User: The target is a bacterial molybdopterin cofactor biosynthesis MoaD-related C-terminal domain-containing protein, possibly just one domain of it.

Target sequence: MIETITRELRGLPEWVLREYFTKLGGLPQPDGSYAGDGWQARLIQQPDLKRGGMTFCVYRLEFSGEQDVLRVVWPQFELKILRPGG

Starting antibody Fv: VH: EVKLQESGPGLVAPSQSLSITCTVSGFSSTSTVDNWVRQPPGKGLEWLGMISSDDTTAYNSALKSRLSISKDNSKSQVFLKMNSLQTDDTARYYCARSVFTGGRWYMTYWGQGTSVTVSS VL: DIELTQSPASLAVSLGQRATISCRASKSLSPLLSLLMFWYQQKPGQPPKLLIYLLSRRASGVPDRFWGSGSGTDFTLNIHPVEEEDAATYYCQHRFENIITFGAGTKLEIK

Predicted structure:
Amino acid sequence: MIETITRELRGLPEWVLREYFTKLGGLPQPDGSYAGDGWQARLIQQPDLKRGGMTFCVYRLEFSGEQDVLRVVWPQFELKILRPGG
Amino acid sequence: EVKLQESGPGLVAPSQSLSITCTVSGFSSTSTVDNWVRQPPGKGLEWLGMISSDDTTAYNSALKSRLSISKDNSKSQVFLKMNSLQTDDTARYYCARSVFTGGRWYMTYWGQGTSVTVSS
Amino acid sequence: DIELTQSPASLAVSLGQRATISCRASKSLSPLLSLLMFWYQQKPGQPPKLLIYLLSRRASGVPDRFWGSGSGTDFTLNIHPVEEEDAATYYCQHRFENIITFGAGTKLEIK
């Protein structure tokens, strides 16, 4: 069964998110999504968020895959977006 | 249907370079990962390296200094180059492709392989 | 960095019995890395054929008498019941960050 996790990501530029996908074994697809073994992720650019003179990248993430694969893969990706850089 | 065909020199002298071409037919519109794998006579499989459709490469660390993988999308070809051949590089060389099908990377196509002998 | 040790190197099994082939990783694999285990079948004169992907999923056209399992350091391919066409060499394979490692292979014969 294919499951989809949706999140709004703020303050992470695309090249950082691409690196996180690559660490999970993901490769870019012609449609702009990233695909690994048993999972796929899509980033949908949103309008930038402006707060206090600062500008933040905003993406809507759609992370999908087989349920058993997501149980293992998603926590690893989620840790990255909660603790950027490490 | 995806089909792969390796083409190489057959016989190579020691210390020379090897060039093998993998020609792919049965074109797919999805992203791919192309791998090179060799098998010495009577022995097991050894992965050499890969190139993805976005030009990402990775190589077997023990062989990395001698390997180069490239491609030409207009001709549907993937290339393996290997320098400084020795007799223990004698093997059957395969190309193998994984395609993204139905949202998954679980199909792999293999060529028949091409035999390379390194001998004086 | 991960090495795979297959055992036994060769195995003779009677028709209809179970064959169990082991693949041991050089270090314990996390649940994520354990999913990236694959099995291949190679018959003489033929290229390898994918049997099992993502630890336990059968490739298209592979009968359900083949199954894979494992975690940590210990992974297995099981064949039950063994049929004559199963005589082949079997390889485990792991993928990590686009690096692929194969085991040395296990030759299965039908006695």

Where does the antibody sit?

Advisor: It covers a stretch of strands and loops and a neighboring helix. With each chain numbered sequentially, VH Phe100 and Trp105 lie around target Ala35, while VL Pro31, Leu32 and Leu35 gather at target Val72. VL Arg95 forms a salt bridge with target Asp37, and VL Arg57 another with target Asp68. Every structure and outcome here is computed, with no confirmation by experiment.

User: Indicate whether VH Val33 to Tyr raises, lowers, or preserves binding.

Advisor: It is predicted to preserve it. Valine only grazes target Leu27, whereas the larger tyrosine rests against it. The added contact brings no clear benefit, so the starting design remains the current lead.

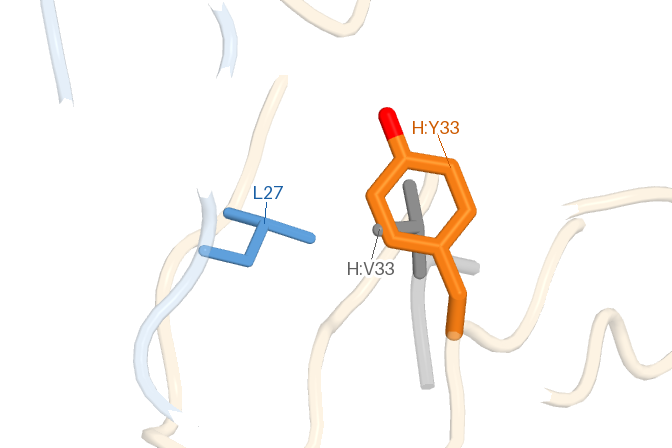
VH Val33 to Tyr beside target Leu27, with the old side chain gray, the new one orange and target residues blue. In every panel, a dashed line is a polar contact in that particular model; a bond that most other predictions lack is treated as absent in the text.

User: Estimate whether VH Ser53 to Phe improves, impairs, or maintains binding.

Advisor: It likely maintains it. Serine has no stable contact, and phenylalanine reaches target Pro28 and Pro30. However, VH Trp105 loses target Asp37 and VL Leu32 loses target Val72, which may cancel the gain. The swap is dropped.

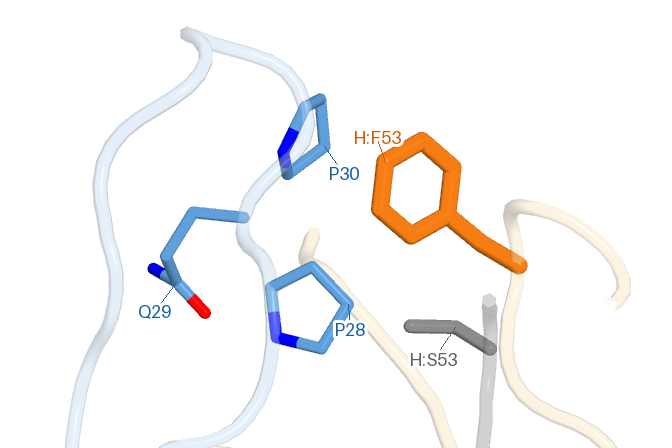
VH Ser53 to Phe with target Pro28, Gln29 and Pro30.

User: Is the VH Trp105 to Arg mutant predicted to strengthen or weaken binding?

Advisor: It is predicted to strengthen it. In CDR-H3, tryptophan spreads over target Leu27, Ala35, Gly36 and Asp37 and hydrogen-bonds to the Ala35 backbone. Arginine instead settles against target Gly36, with a hydrogen bond between their backbones. VH Arg104 gains target Gly38 but loses its salt bridge to target Glu66, and VL Pro31 leaves target Val72. A flexible, positive residue may suit this acidic loop better than a bulky ring. This mutant becomes the current lead.

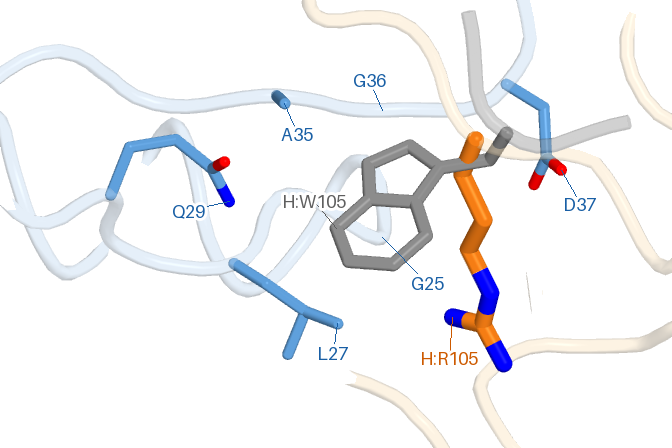
VH Trp105 to Arg with target Leu27, Ala35, Gly36 and Asp37.

User: I need a binder at least as good as the current lead. Does VL Leu33 to Ser clear that bar?

Advisor: Yes, its predicted binding matches. Neither residue at this CDR-L1 position holds a contact with the target, and the lead keeps leucine.

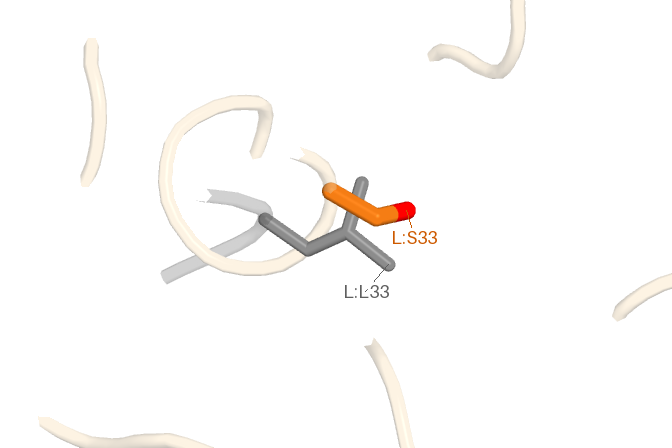
VL Leu33 to Ser, with no target residue close enough to draw.

User: Tell me what VL Leu36 to Met does to affinity.

Advisor: It leaves predicted affinity about unchanged. Both side chains lean on target Asp37. VL Pro31 regains target Val72, while VH Arg105 loses its backbone bond to target Gly36. Leucine stays.

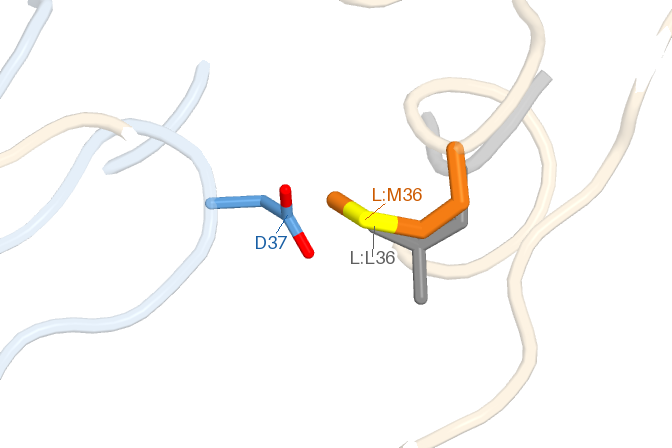
VL Leu36 to Met beside target Asp37.

User: Could VH Thr30 to Val give a tighter hold on the target?

Advisor: No, the modelled hold stays similar. Threonine in CDR-H1 rests on target Pro30, while valine only brushes it and Gln29. VH Phe100 trades target Gln29 for Gly36, and VL Leu32 slips off target Val72. The swap is set aside.

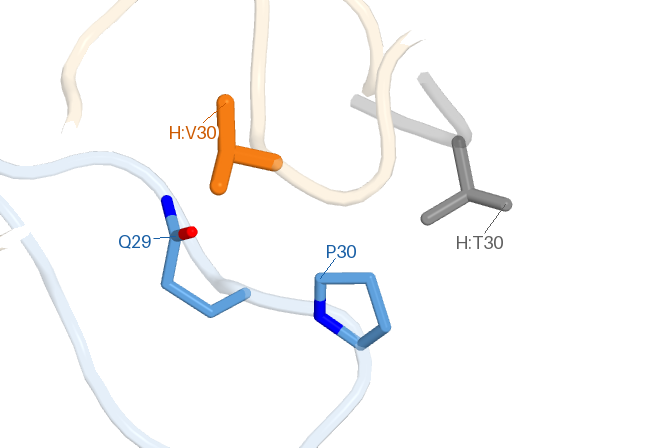
VH Thr30 to Val near target Gln29 and Pro30, with the old binder overlaid on the new pose.

User: Indicate whether VH Ala58 to Leu raises, lowers, or preserves binding.

Advisor: It raises predicted binding. Neither residue at this CDR-H2 position steadily touches the target. Elsewhere, VL Asn98 meets target Leu27 and VL Arg57 stops packing against target Glu66. The effect may be indirect, and the contacts do not clearly explain it. VH Leu58 joins Arg105 in the current lead.

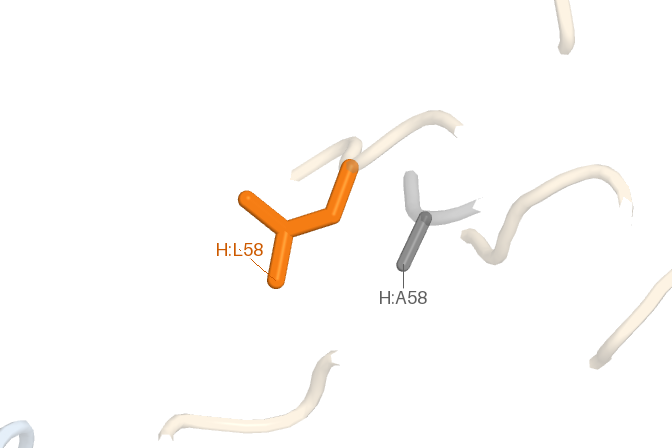
VH Ala58 to Leu, with no target residue near enough to show.

User: Estimate whether VH Val33 to Ser improves, impairs, or maintains binding.

Advisor: It likely maintains it. Serine gives up the faint contact with target Leu27, and VL Arg95 adds packing against target Asp37. With both tyrosine and serine tolerated, size seems to matter little here. Valine stays.

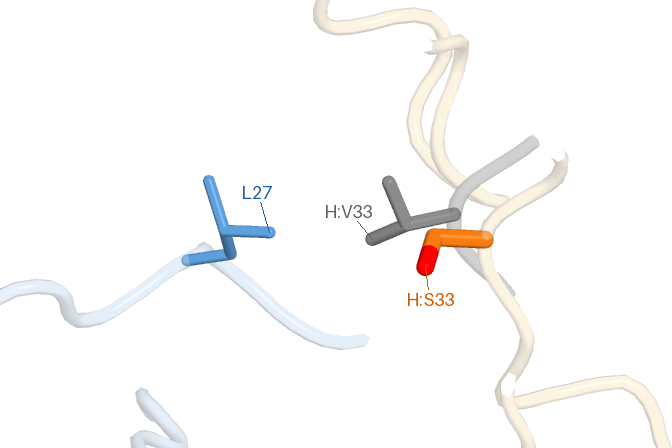
VH Val33 to Ser near target Leu27.

User: Is the VL Leu32 to Phe mutant predicted to strengthen or weaken binding?

Advisor: It is predicted to strengthen it. Leucine in CDR-L1 contacts target Val73 and Gln76, and phenylalanine keeps both while reaching Leu24. VL Pro31 and Leu35 also pick up target Val72 and Val69, respectively. The ring plausibly fills this largely nonpolar helical surface better than leucine does in this pose. The swap is carried forward.

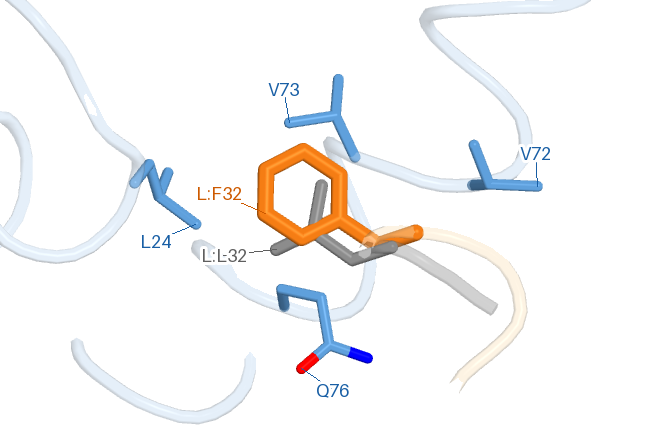
VL Leu32 to Phe with target Leu24, Val72, Val73 and Gln76.

User: I need at least the current lead's binding. Does VH Asp55 to Gly together with VL Arg57 to Val clear that bar?

Advisor: Yes, and the prediction surpasses it. VH position 55 has no stable target contact before or after. In CDR-L2, VL Arg57 forms salt bridges with target Glu66 and Asp68, whereas valine nestles against Asp68, Val69 and Val72.

The antibody shifts, bringing VL Phe32 onto target Tyr20, Lys23 and Phe77. VH Asp54 leaves target Pro28, VH Phe100 leaves target Gln29, and VH Gly103 loses a backbone bond to target Gly38. A compact nonpolar residue may seat VL better on the helices, but this mutant cannot separate the swaps. Both enter the current lead.

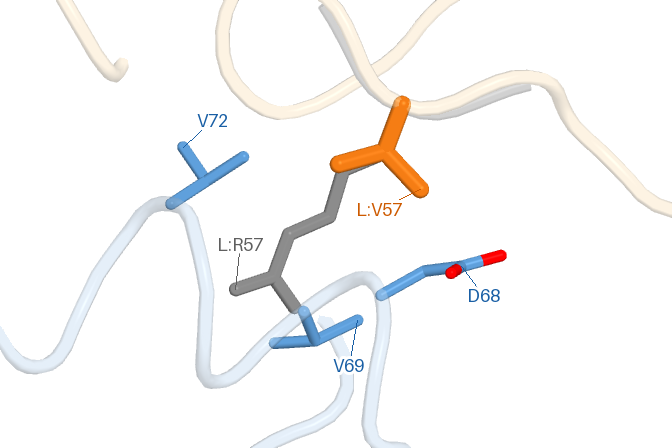
VL Arg57 to Val with target Asp68, Val69 and Val72, the old binder overlaid on the new pose.

User: Tell me what VL Val57 to Asn does to affinity.

Advisor: It lowers predicted affinity sharply. Asparagine keeps none of valine's contacts with target Asp68, Val69 and Val72. The antibody moves again: VH Asp54, Phe100 and Gly103 recover their earlier contacts, while VL Phe32 loses target Tyr20, Lys23 and Phe77. Since VH Gly55 is still present, the lead's pose appears to depend on VL Val57, probably because a polar amide is a poor partner for the target's valines. Valine is retained.

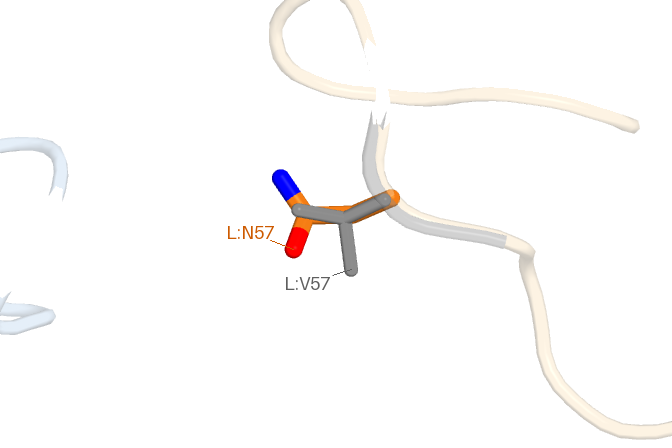
VL Val57 to Asn, with the old binder overlaid on the new pose and no target residue close enough to draw.

User: Could VH Thr30 to Asp give a tighter hold?

Advisor: No, the computed hold stays similar. In the lead's present pose, threonine no longer engages the target, and aspartate finds no partner either. Threonine stays.

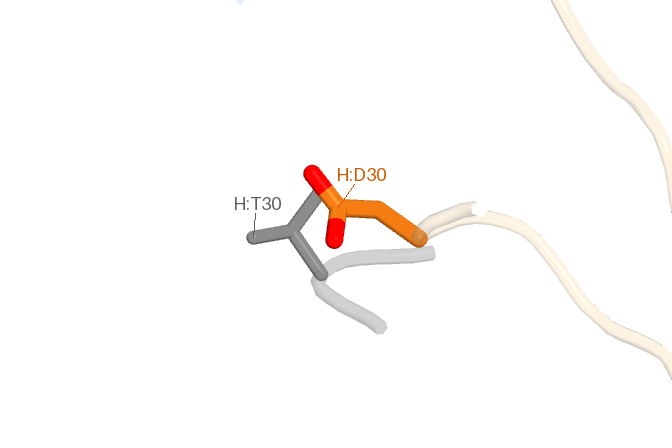
VH Thr30 to Asp, with no target residue within drawing range.

User: Indicate whether VH Thr32 to Val raises, lowers, or preserves binding.

Advisor: It is expected to preserve it. A methyl replaces a hydroxyl in CDR-H1, where neither residue makes a lasting target contact. The lead is unchanged.

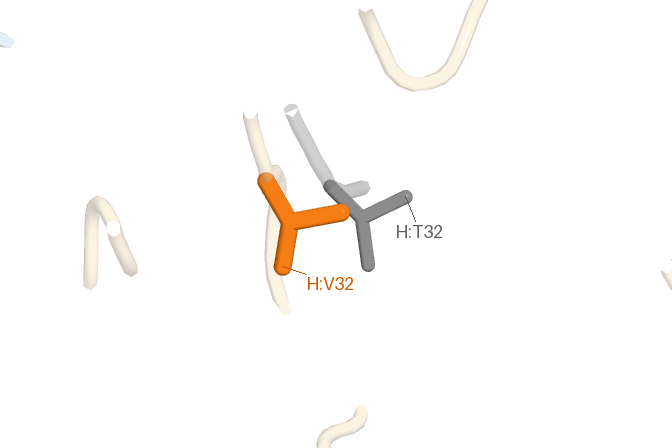
VH Thr32 to Val, with no target residue near enough to show.

User: Estimate whether VH Thr32 to Val plus VH Met107 to Phe improves, impairs, or maintains binding.

Advisor: The pair likely maintains it. Neither position engages the target before or after. VL Phe96 and Glu97 gain contacts with target Lys23 and Thr22, respectively, without evident benefit. Neither swap is kept.

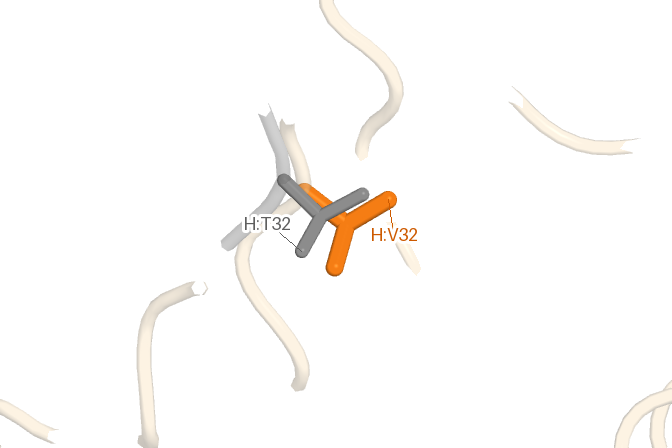
VH Thr32 to Val in the double mutant, with no target residue close enough to draw.

User: Is the mutant with VH Arg104 to Glu and VH Tyr106 to Phe predicted to strengthen or weaken binding?

Advisor: Neither; predicted binding stays about the same. Arginine lies across target Ile2, Gly38, Trp39 and Gln40, while glutamate merely skims Ile2 and Gly38. Tyrosine grazes target Gly38, whereas phenylalanine sits against Asp37. The changes could offset each other, or both could matter little. The lead keeps its residues.

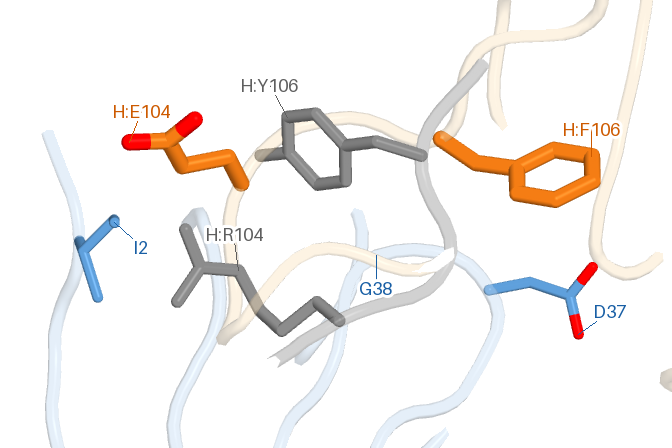
VH Arg104 to Glu and Tyr106 to Phe with target Ile2, Asp37 and Gly38, the old binder overlaid on the new pose.

User: I need a binder no worse than the current lead. Does VL Phe32 to Asn qualify?

Advisor: Yes, it is predicted to match. Phenylalanine contacts target Tyr20, Lys23, Leu24, Gln76, Phe77 and Lys80. Asparagine keeps only Lys23 but hydrogen-bonds to its backbone, which may compensate for the lost packing. A ring therefore seems dispensable in this pose, though the lead retains it.

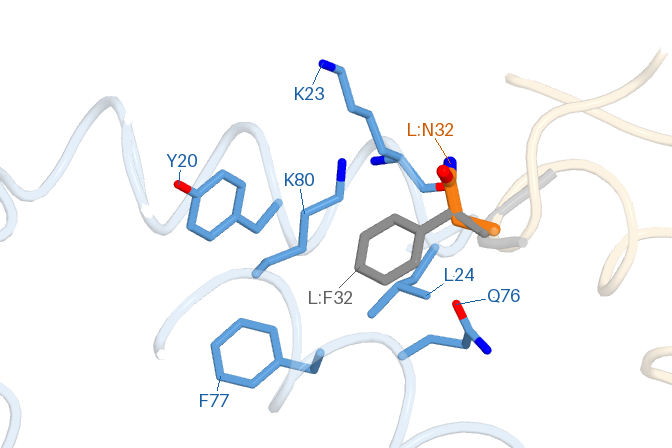
VL Phe32 to Asn with target Tyr20, Lys23, Leu24, Gln76, Phe77 and Lys80.

User: Which design comes out best overall?

Advisor: The one carrying VH Asp55 to Gly, Ala58 to Leu and Trp105 to Arg, with VL Leu32 to Phe and Arg57 to Val. Its predicted binding is far better than the starting design's, and its interface is modelled with confidence.

Final sequence: VH: EVKLQESGPGLVAPSQSLSITCTVSGFSSTSTVDNWVRQPPGKGLEWLGMISSDGTTLYNSALKSRLSISKDNSKSQVFLKMNSLQTDDTARYYCARSVFTGGRRYMTYWGQGTSVTVSS VL: DIELTQSPASLAVSLGQRATISCRASKSLSPFLSLLMFWYQQKPGQPPKLLIYLLSVRASGVPDRFWGSGSGTDFTLNIHPVEEEDAATYYCQHRFENIITFGAGTKLEIK

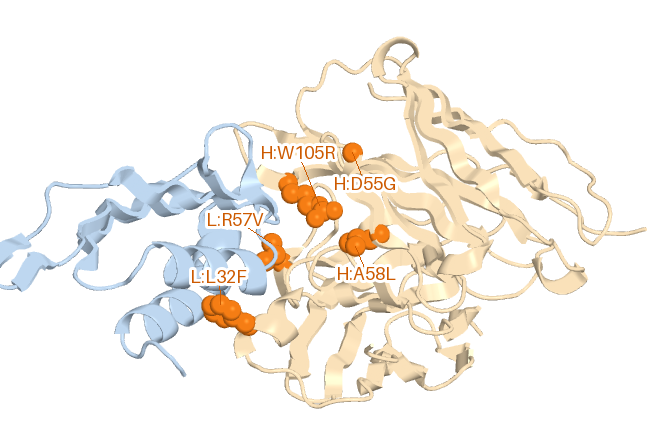
The final complex, with the target pale blue, the binder pale orange and side chains that differ from the start as orange spheres.

User: What does this target want from a binder?

Advisor: The predictions favor nonpolar packing on the helix bearing target Val69, Val72 and Val73, supplied by VL Leu35, Leu54 and a compact valine at VL position 57. At VL position 32, they favor phenylalanine over leucine, though a hydrogen-bonding asparagine does about as well in the final pose.

At the target's acidic loop, they favor arginine over tryptophan at VH position 105, whose backbone bonds to target Gly36 and Gly38. Alongside it, positive VL Arg95 pairs with target Asp37, and aromatic VH Phe100 covers target Leu27 and Ala35, although neither is varied here.

Extra bulk at VH positions 33 and 53 adds contact without predicted gain. The clearest thing to avoid is polar asparagine in place of VL Val57.